Designing a minibinder for a phage gp6-like head-tail connector protein

A tryptophan stands out at this site, next to a phenylalanine on a largely helical surface that also carries several arginines. The target is a phage gp6-like head-tail connector protein from Bradymonadales, possibly just one domain of it.

Target sequence: MTDIFNKLHAAVEIIFWADTRTGMLEALQEAAEPILALRAEEFGDEASRSELRYIQEILEEYSGVEGFYSSDVRNEVREALAMVLALYRREVGR

Starting binder, 91 residues: MEEEEISEEEIEEEAERYQEVAEDIVDRLIEIFRNPGEDDEEKLEILEEVLEELLSAAKERPEVVNDPLSYQLLLAVNLLELLRIIRKRNQ

Here is the predicted structure of the unmutated complex.
Amino acid sequence: MTDIFNKLHAAVEIIFWADTRTGMLEALQEAAEPILALRAEEFGDEASRSELRYIQEILEEYSGVEGFYSSDVRNEVREALAMVLALYRREVGR
Amino acid sequence: MEEEEISEEEIEEEAERYQEVAEDIVDRLIEIFRNPGEDDEEKLEILEEVLEELLSAAKERPEVVNDPLSYQLLLAVNLLELLRIIRKRNQ
């Protein structure tokens, strides 16, 4: 699972450096490459697989979206960010 | 609420303070992540206390929580948890 750790670490590091004033969706989009390189079947538990699919669906659904967006979109993006961080914490905590 | 004008000014001042505190917490947590030091546990304890106070205040005053603050709080909570996991693994 070293490959999973490396991809999650890359994504989380990008998220840490994102300018919070530019928005949560932009932070998630900047981290998209390592996130989209992950495959759900690489994770051994259903929670992690479900979370990865959700994150990737959010990235795909809002691809290219910039500017102001609704509170529903912001809540979904916030959940996706939290899931990226949870996946990484799980990998670090093994 | 009868005195909206006074209350609105106070809310704006608190929102600015909340945002400044949240930004400082995140910046300090990122610095610990990048440059681990010997007094990090003490710093983390202080940052956790400040973060808990800020989270409690935000729950009581949801009108001061905007998108940047919400994001900063998300980062701070998760960074703190991450750093404690990393430190436990490195012991």
């Amino acid at each position: 699972m070293t490959d999973i750790f490396n991809k999650l670490h890359a994504a989380v590091e990008i998220i840490f450096w994102a300018d919070t004033r530019t928005g949560m969706l932009e932070a998630l989009q900047e981290a998209a490459e390592p996130i989209l390189a992950l495959r759900a079947e690489e994770f051994g538990d259903e929670a992690s697989r479900s979370e990865l699919r959700y994150i990737q669906e959010i990235l795909e659904e809002y691809s290219g979206v910039e500017g102001f967006y609704s509170s529903d979109v912001r809540n979904e993006v916030r959940e996706a960010l939290a899931m990226v961080l949870a996946l990484y914490r799980r990998e670090v905590g093994r | 609420m009868e005195e909206e004008e006074i209350s609105e000014e106070e809310i704006e001042e608190e929102a600015e303070r909340y945002q400044e505190v949240a930004e400082d917490i995140v910046d300090r947590l990122i610095e610990i992540f990048r440059n681990p030091g010997e007094d990090d546990e003490e710093k983390l304890e202080i940052l956790e206390e400040v973060l808990e106070e800020l989270l409690s205040a935000a729950k009581e005053r949801p009108e001061v929580v905007n998108d940047p603050l919400s994001y900063q709080l998300l980062l701070a909570v998760n960074l703190l948890e991450l750093l404690r996991i990393i430190r436990k693994r490195n012991q």

All structures and binding effects here are inferred by computation rather than observed. Each step makes substitutions in the binder and compares the variant with the baseline, the best design so far.

Step 1. Q: How would N78E/L79V change the binder's engagement with the target?
A: It is predicted to weaken engagement. In the baseline, binder N78 on helix 3 rests against target L85 and hydrogen-bonds to target R89, while its neighbor L79 touches target F16. The variant cannot be placed reliably, so neither substitution can be singled out. The starting design remains the baseline.

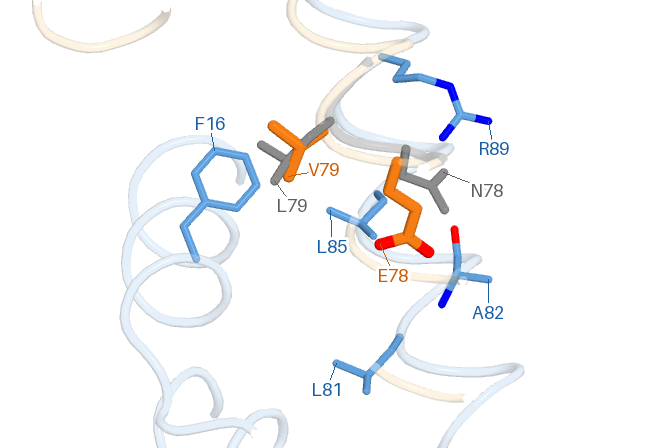
N78E/L79V is laid onto the earlier design's pose near target F16, L85 and R89, with old side chains gray, new ones orange and target residues blue. The close-ups each come from a single predicted structure, whose polar contacts are dashed; the text counts only contacts that most of the models share.

Step 2. Q: Is the I30R variant predicted to be the better binder here?
A: Yes, by a wide margin. On helix 1, binder I30 lies against target F16 and W17. Arginine keeps the W17 contact and hydrogen-bonds to the target backbone at F16 and A18. Its long stem and polar tip probably suit a spot where an aromatic ring adjoins available backbone carbonyls. Binder R34 also gains a salt bridge to target E13, and binder L75 reaches target I15. I30R is carried forward.

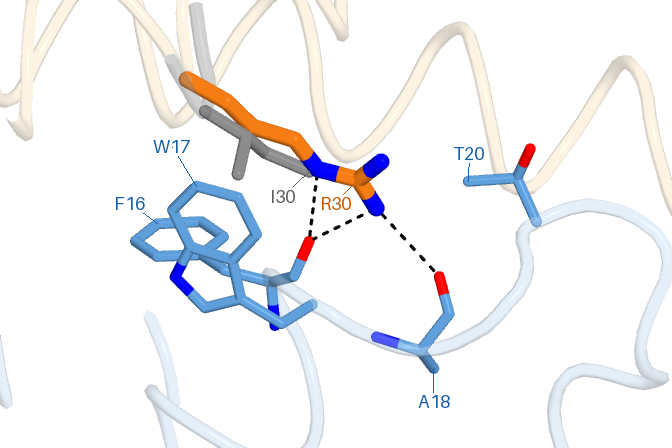
I30R is shown with target F16, W17 and A18.

Step 3. Q: True or false: relative to the baseline, Y71E would favor binding to the target.
A: False; it is predicted to disfavor binding strongly. Binder Y71, on helix 3, hydrogen-bonds to the backbone of target I15 and nestles among target A18, T20, M24 and A27. With glutamate, no dependable pose emerges. A smaller, charged side chain presumably cannot replace the ring in this mostly nonpolar patch. Tyrosine stays.

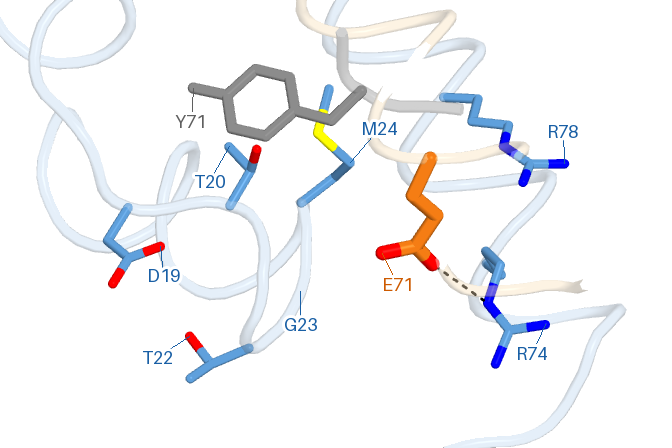
Y71E is shown with target T20, G23 and M24.

Step 4. Q: Is L74W likely to be harmful to binding?
A: Yes, it is predicted to be very harmful. Binder L74, on helix 3, sits against target L81 and A82. Tryptophan spreads across target I15, M24, R78, L81 and L85, but binder L75 loses target I15 and binder L82 loses target V92. The bulky ring may push neighboring contacts apart, which a new contact between binder F33 and target H9 does not offset. Leucine stays.

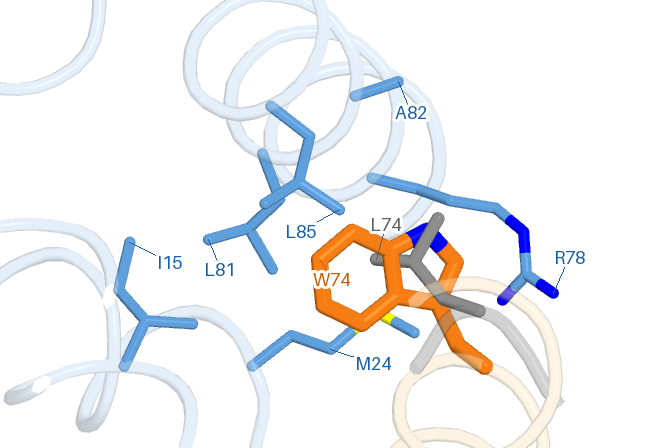
L74W is shown with target I15, M24, R78, L81 and L85.

Step 5. Q: I'm curious: does L82I leave the target bound more firmly than the baseline does?
A: No, about as firmly, according to the prediction. Binder L82, on helix 3, contacts target F16, Y88, R89 and V92. Isoleucine keeps all but V92, while binder F33 picks up target H9. A similarly sized hydrophobic side chain seems tolerable in this setting, but the baseline is unchanged.

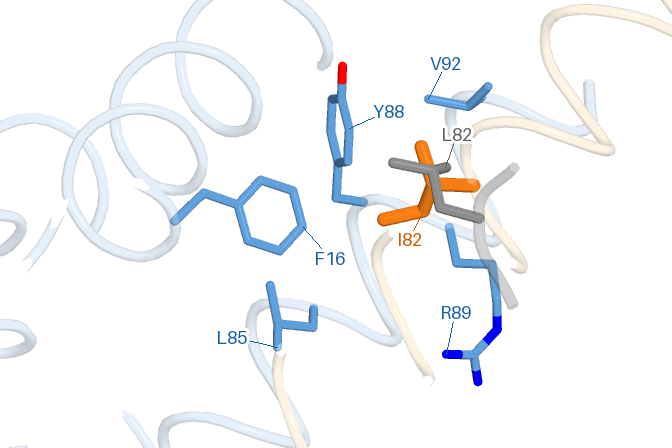
L82I is shown with target F16, Y88, R89 and V92.

Step 6. Q: How would E16Q/Q19D/R34W/L74W change engagement with the target?
A: It is expected to weaken engagement greatly. On helix 1, binder E16 and R34 form salt bridges with target R21 and E13 respectively, and binder Q19 only grazes target R21. The variant removes both bridging charges, crowds position 74 and has no reliable pose. L74W is costly alone, so the share of the others is unknown. None is kept.

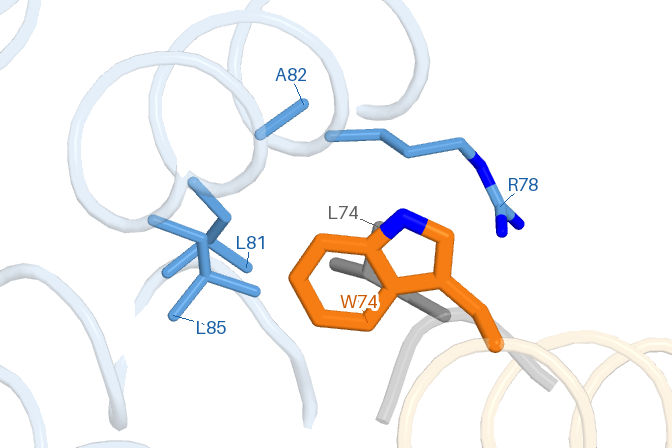
The L74W substitution is shown with target R78, L81, A82 and L85.

Step 7. Q: Is the E20D/E23Q/F33W/R89K variant predicted to be the better binder?
A: Yes, it is predicted to be better. On helix 1, binder Q23 trades a salt bridge with target R21 for a hydrogen bond to target T20. The larger W33 reaches target H9 and E13, where phenylalanine had no lasting contact; position 20 has none before or after. On helix 3, binder K89 keeps a hydrogen bond to the target backbone at V92 and adds one at R94, but leaves target G93. The credit cannot be divided, and all four are carried forward.

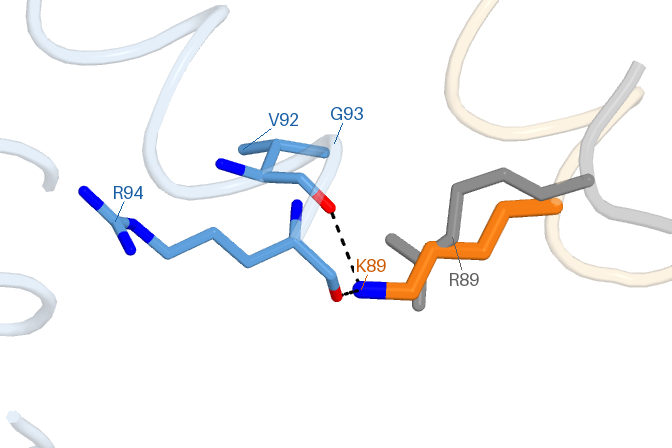
The R89K substitution is shown with target V92, G93 and R94.

Step 8. Q: True or false: relative to the baseline, L82Y would favor binding.
A: False; it is predicted to disfavor binding. Like leucine, binder Y82 touches target F16, Y88 and R89. It adds packing and a backbone hydrogen bond with target L85, but gives up target V92. The rigid ring may fit this space less well despite the extra bond. Leucine stays.

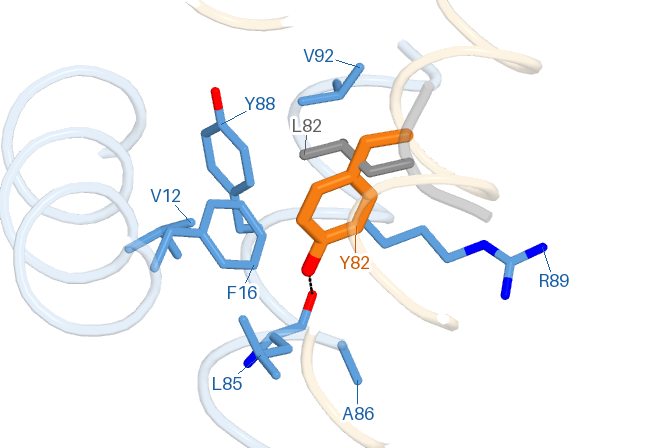
L82Y is shown with target F16, L85, Y88, R89 and V92.

Step 9. Q: Is S70D likely to be harmful to binding?
A: No, it is likely beneficial. Binder S70, on helix 3, hydrogen-bonds to target R78. Aspartate forms salt bridges with both target R74 and R78 and touches target M24, so a negative charge appears well matched to this arginine pair. Binder D67 loses its own bridge to target R74 but bonds to the backbone of target M24, and the backbone of binder loop residue V65 bonds to target R74. S70D joins the baseline.

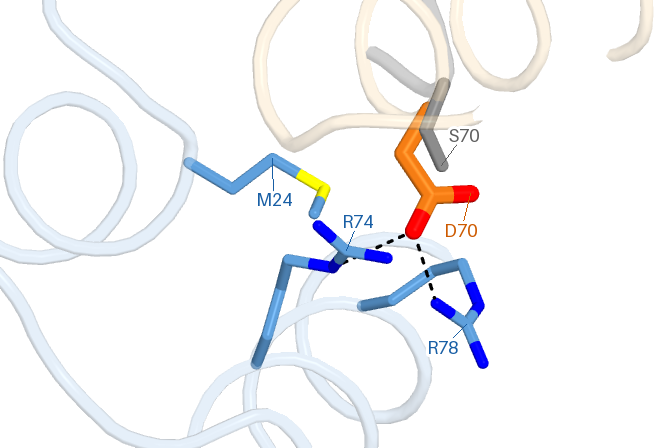
S70D is shown with target M24, R74 and R78.

Step 10. Q: Would R30K/L79A leave the target bound more firmly than the baseline does?
A: Yes, more firmly, in the prediction. Binder K30 keeps the hydrogen bond to the target backbone at F16, drops the one at A18, and lies against both target F16 and W17. Binder A79 still touches target F16 despite being smaller. Binder W33 gains target W17 and binder D67 gains target G23, while binder Y71 loses target A18 and binder L82 loses target F16. Less bulk may let the helices settle around the target's aromatic pair, though neither substitution is tested alone. Both are carried forward.

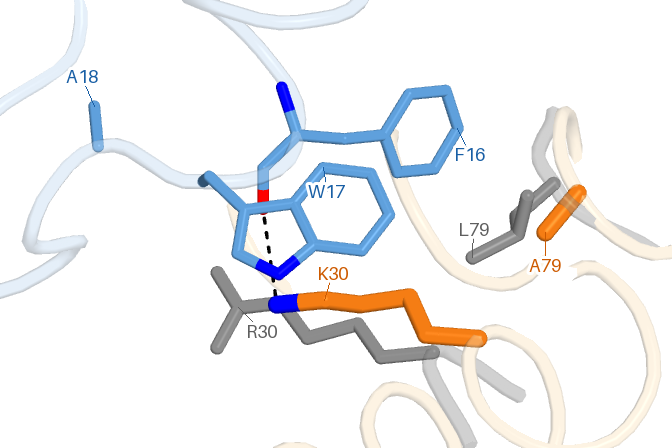
R30K/L79A is shown with target F16, W17 and A18.

Step 11. Q: How would L74W/N78E change engagement with the target?
A: It is predicted to weaken engagement sharply. Binder W74 adds target R78 to leucine's contacts with target L81, A82 and L85, and binder E78 turns a hydrogen bond with target R89 into a salt bridge. Yet binder K30 stops packing against target F16, and binder V65 and D67 lose target R74 and G23 respectively. Crowding by tryptophan is a plausible cause, but glutamate's effect is unresolved. The baseline stands.

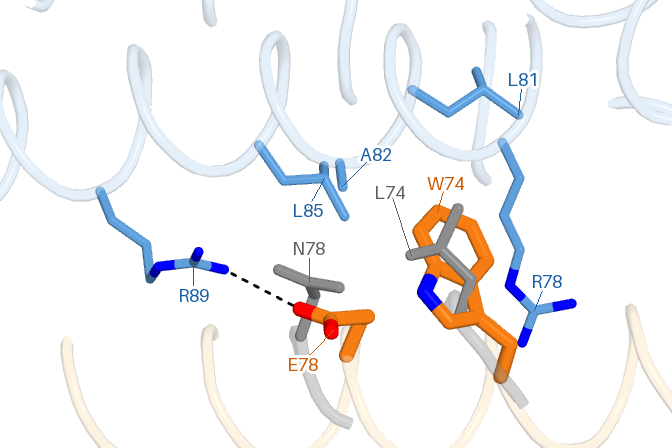
L74W/N78E is shown with target R78, L81, A82, L85 and R89.

Step 12. Q: Is the K30P/D70E/A79S/K89R variant predicted to be the better binder?
A: No, it is predicted to be much worse. Binder P30 loses hold of target F16 and W17, and proline may also distort helix 1. The longer binder E70 bridges to target R74 but no longer to target R78. Binder S79 and R89 keep their predecessors' contacts. Suspicion therefore falls on positions 30 and 70, without isolating either. Nothing is kept.

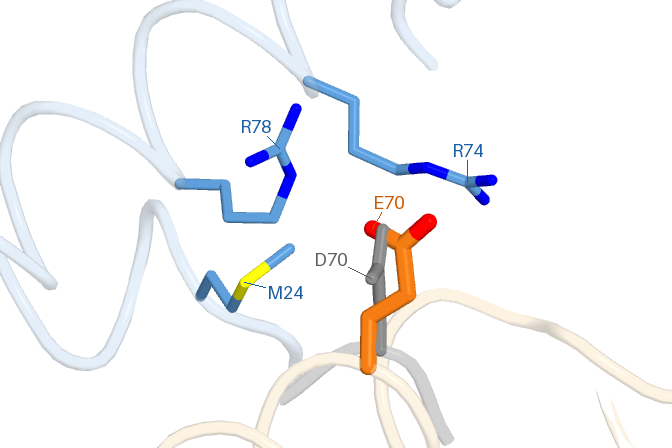
The D70E substitution is shown with target M24, R74 and R78.

Step 13. Q: True or false: relative to the baseline, Q19L would favor binding.
A: False; it is predicted to disfavor binding strongly. Neither glutamine nor leucine at this helix 1 position makes a lasting target contact. Elsewhere, binder V65, P68 and Y71 lose contacts with target R74, R21 and T20 respectively, while others form, including binder W33 with target Y88. The contacts do not explain so large a drop. Glutamine stays.

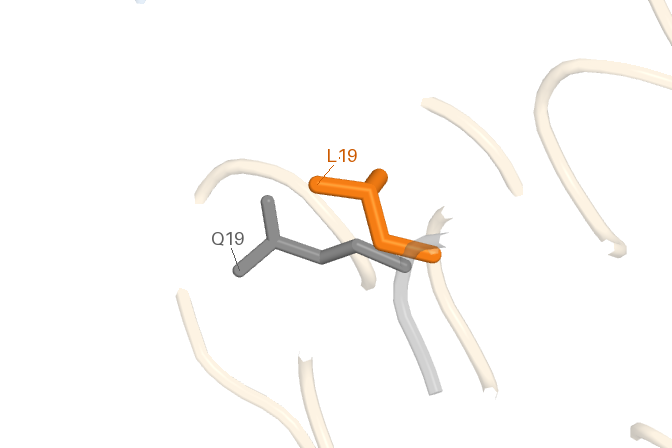
Q19L is shown with no target residue close enough to be drawn.

Step 14. Q: Is L82I likely to be harmful to binding in the current baseline?
A: Yes, it is likely harmful. Binder I82 keeps target Y88 and R89 but again misses target V92. Binder W33 gains target Y88, while binder V65 loses its bond to target R74. Unlike in step 5, position 82 has no contact with target F16, which may make losing V92 matter more. Leucine stays.

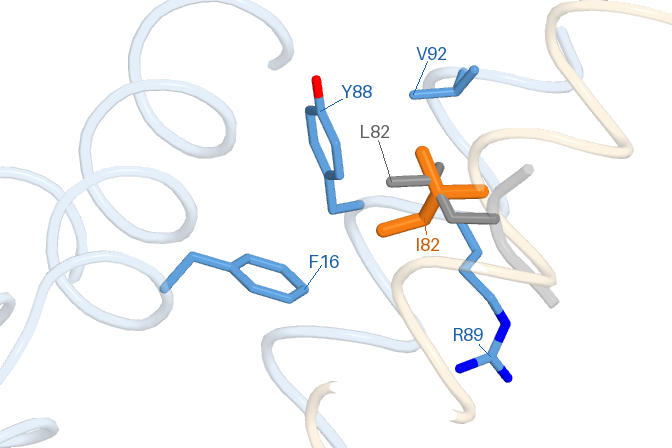
L82I is shown with target F16, Y88, R89 and V92.

Step 15. Q: I'm curious: does K30R/L74W leave the target bound more firmly than the baseline does?
A: No, the prediction is far less firmly. Binder R30 regains the backbone bond to target A18 but stops packing against target F16. Binder W74 reaches target I15 and M24 while leaving target A82. Binder D67 loses target G23 and M24, and binder V65 loses target R74. Since arginine serves well in step 2, tryptophan is the likelier cause. The baseline stands.

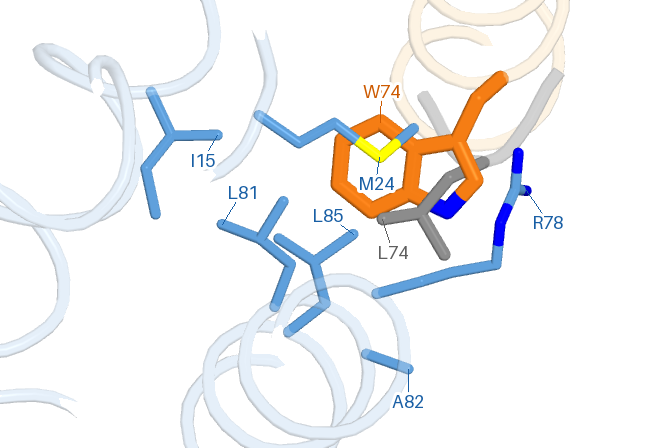
The L74W substitution is shown with target I15, M24, L81 and L85.

Step 16. Q: How would D67W/Q72V/L75P/N78V change engagement with the target?
A: It is predicted to weaken engagement severely. In the baseline, binder D67 hydrogen-bonds to target M24 and Y69, binder Q72 to target T20, and binder N78 to target R89, while binder L75 lies against target I15 and F16. The variant removes these polar side chains and puts a proline inside helix 3. No credible pose results, and the blame cannot be divided. None is kept.

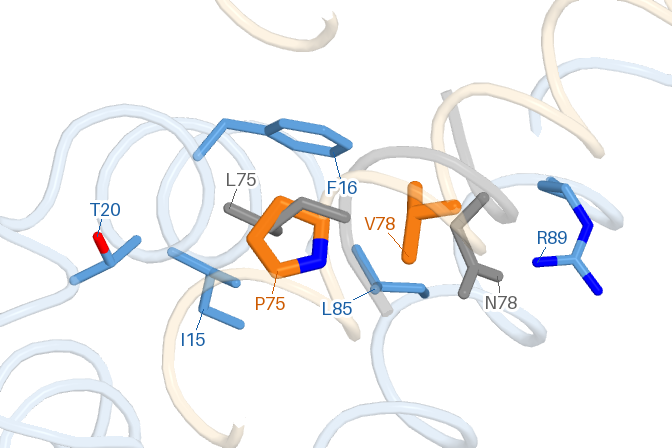
N78V and L75P are laid onto the earlier design's pose near target I15, F16, L85 and R89.

The best design overall comes from step 10 and carries E20D/E23Q/I30K/F33W/S70D/L79A/R89K. Its interface is modelled with confidence, and it is predicted to bind far better than the starting design.

Final binder: MEEEEISEEEIEEEAERYQDVAQDIVDRLKEIWRNPGEDDEEKLEILEEVLEELLSAAKERPEVVNDPLDYQLLLAVNALELLRIIRKKNQ

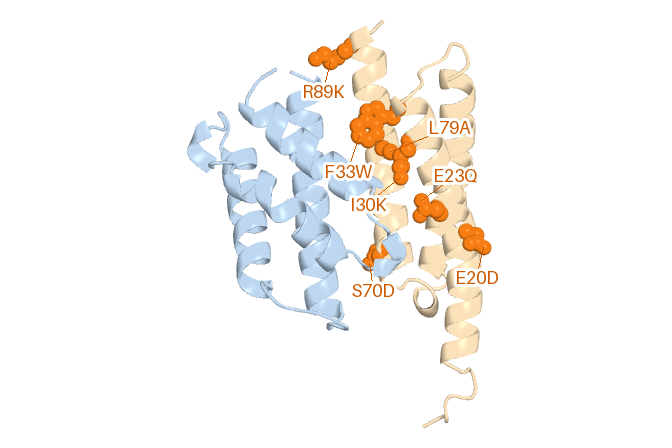
The final complex shows the target in pale blue, the binder in pale orange and side chains that differ from the start as orange spheres.

The predictions favor a binder whose helix 3 carries most of the interface: tyrosine at 71 among target I15, T20, M24 and A27, leucine at 74 against target L81, A82 and L85, and leucine at 82 reaching target Y88 and V92. Aspartate at binder position 70 suits target R74 and R78. On helix 1, they favor lysine or arginine at 30, long enough to lie along target W17 and bond to the backbone of target F16. Binder Q23, W33, A79 and K89 belong to favored combinations but are not tested separately, nor are the retained hydrogen-bonding residues D67, Q72 and N78.

The predictions disfavor tryptophan at binder position 74, glutamate at 71, tyrosine at 82 and, for unclear reasons, leucine at 19. Isoleucine at 82 is neutral at best, and helix prolines appear only in combinations that fare poorly. Here, side chains that fit without displacing their neighbors tend to do better than ones that merely touch more of the target.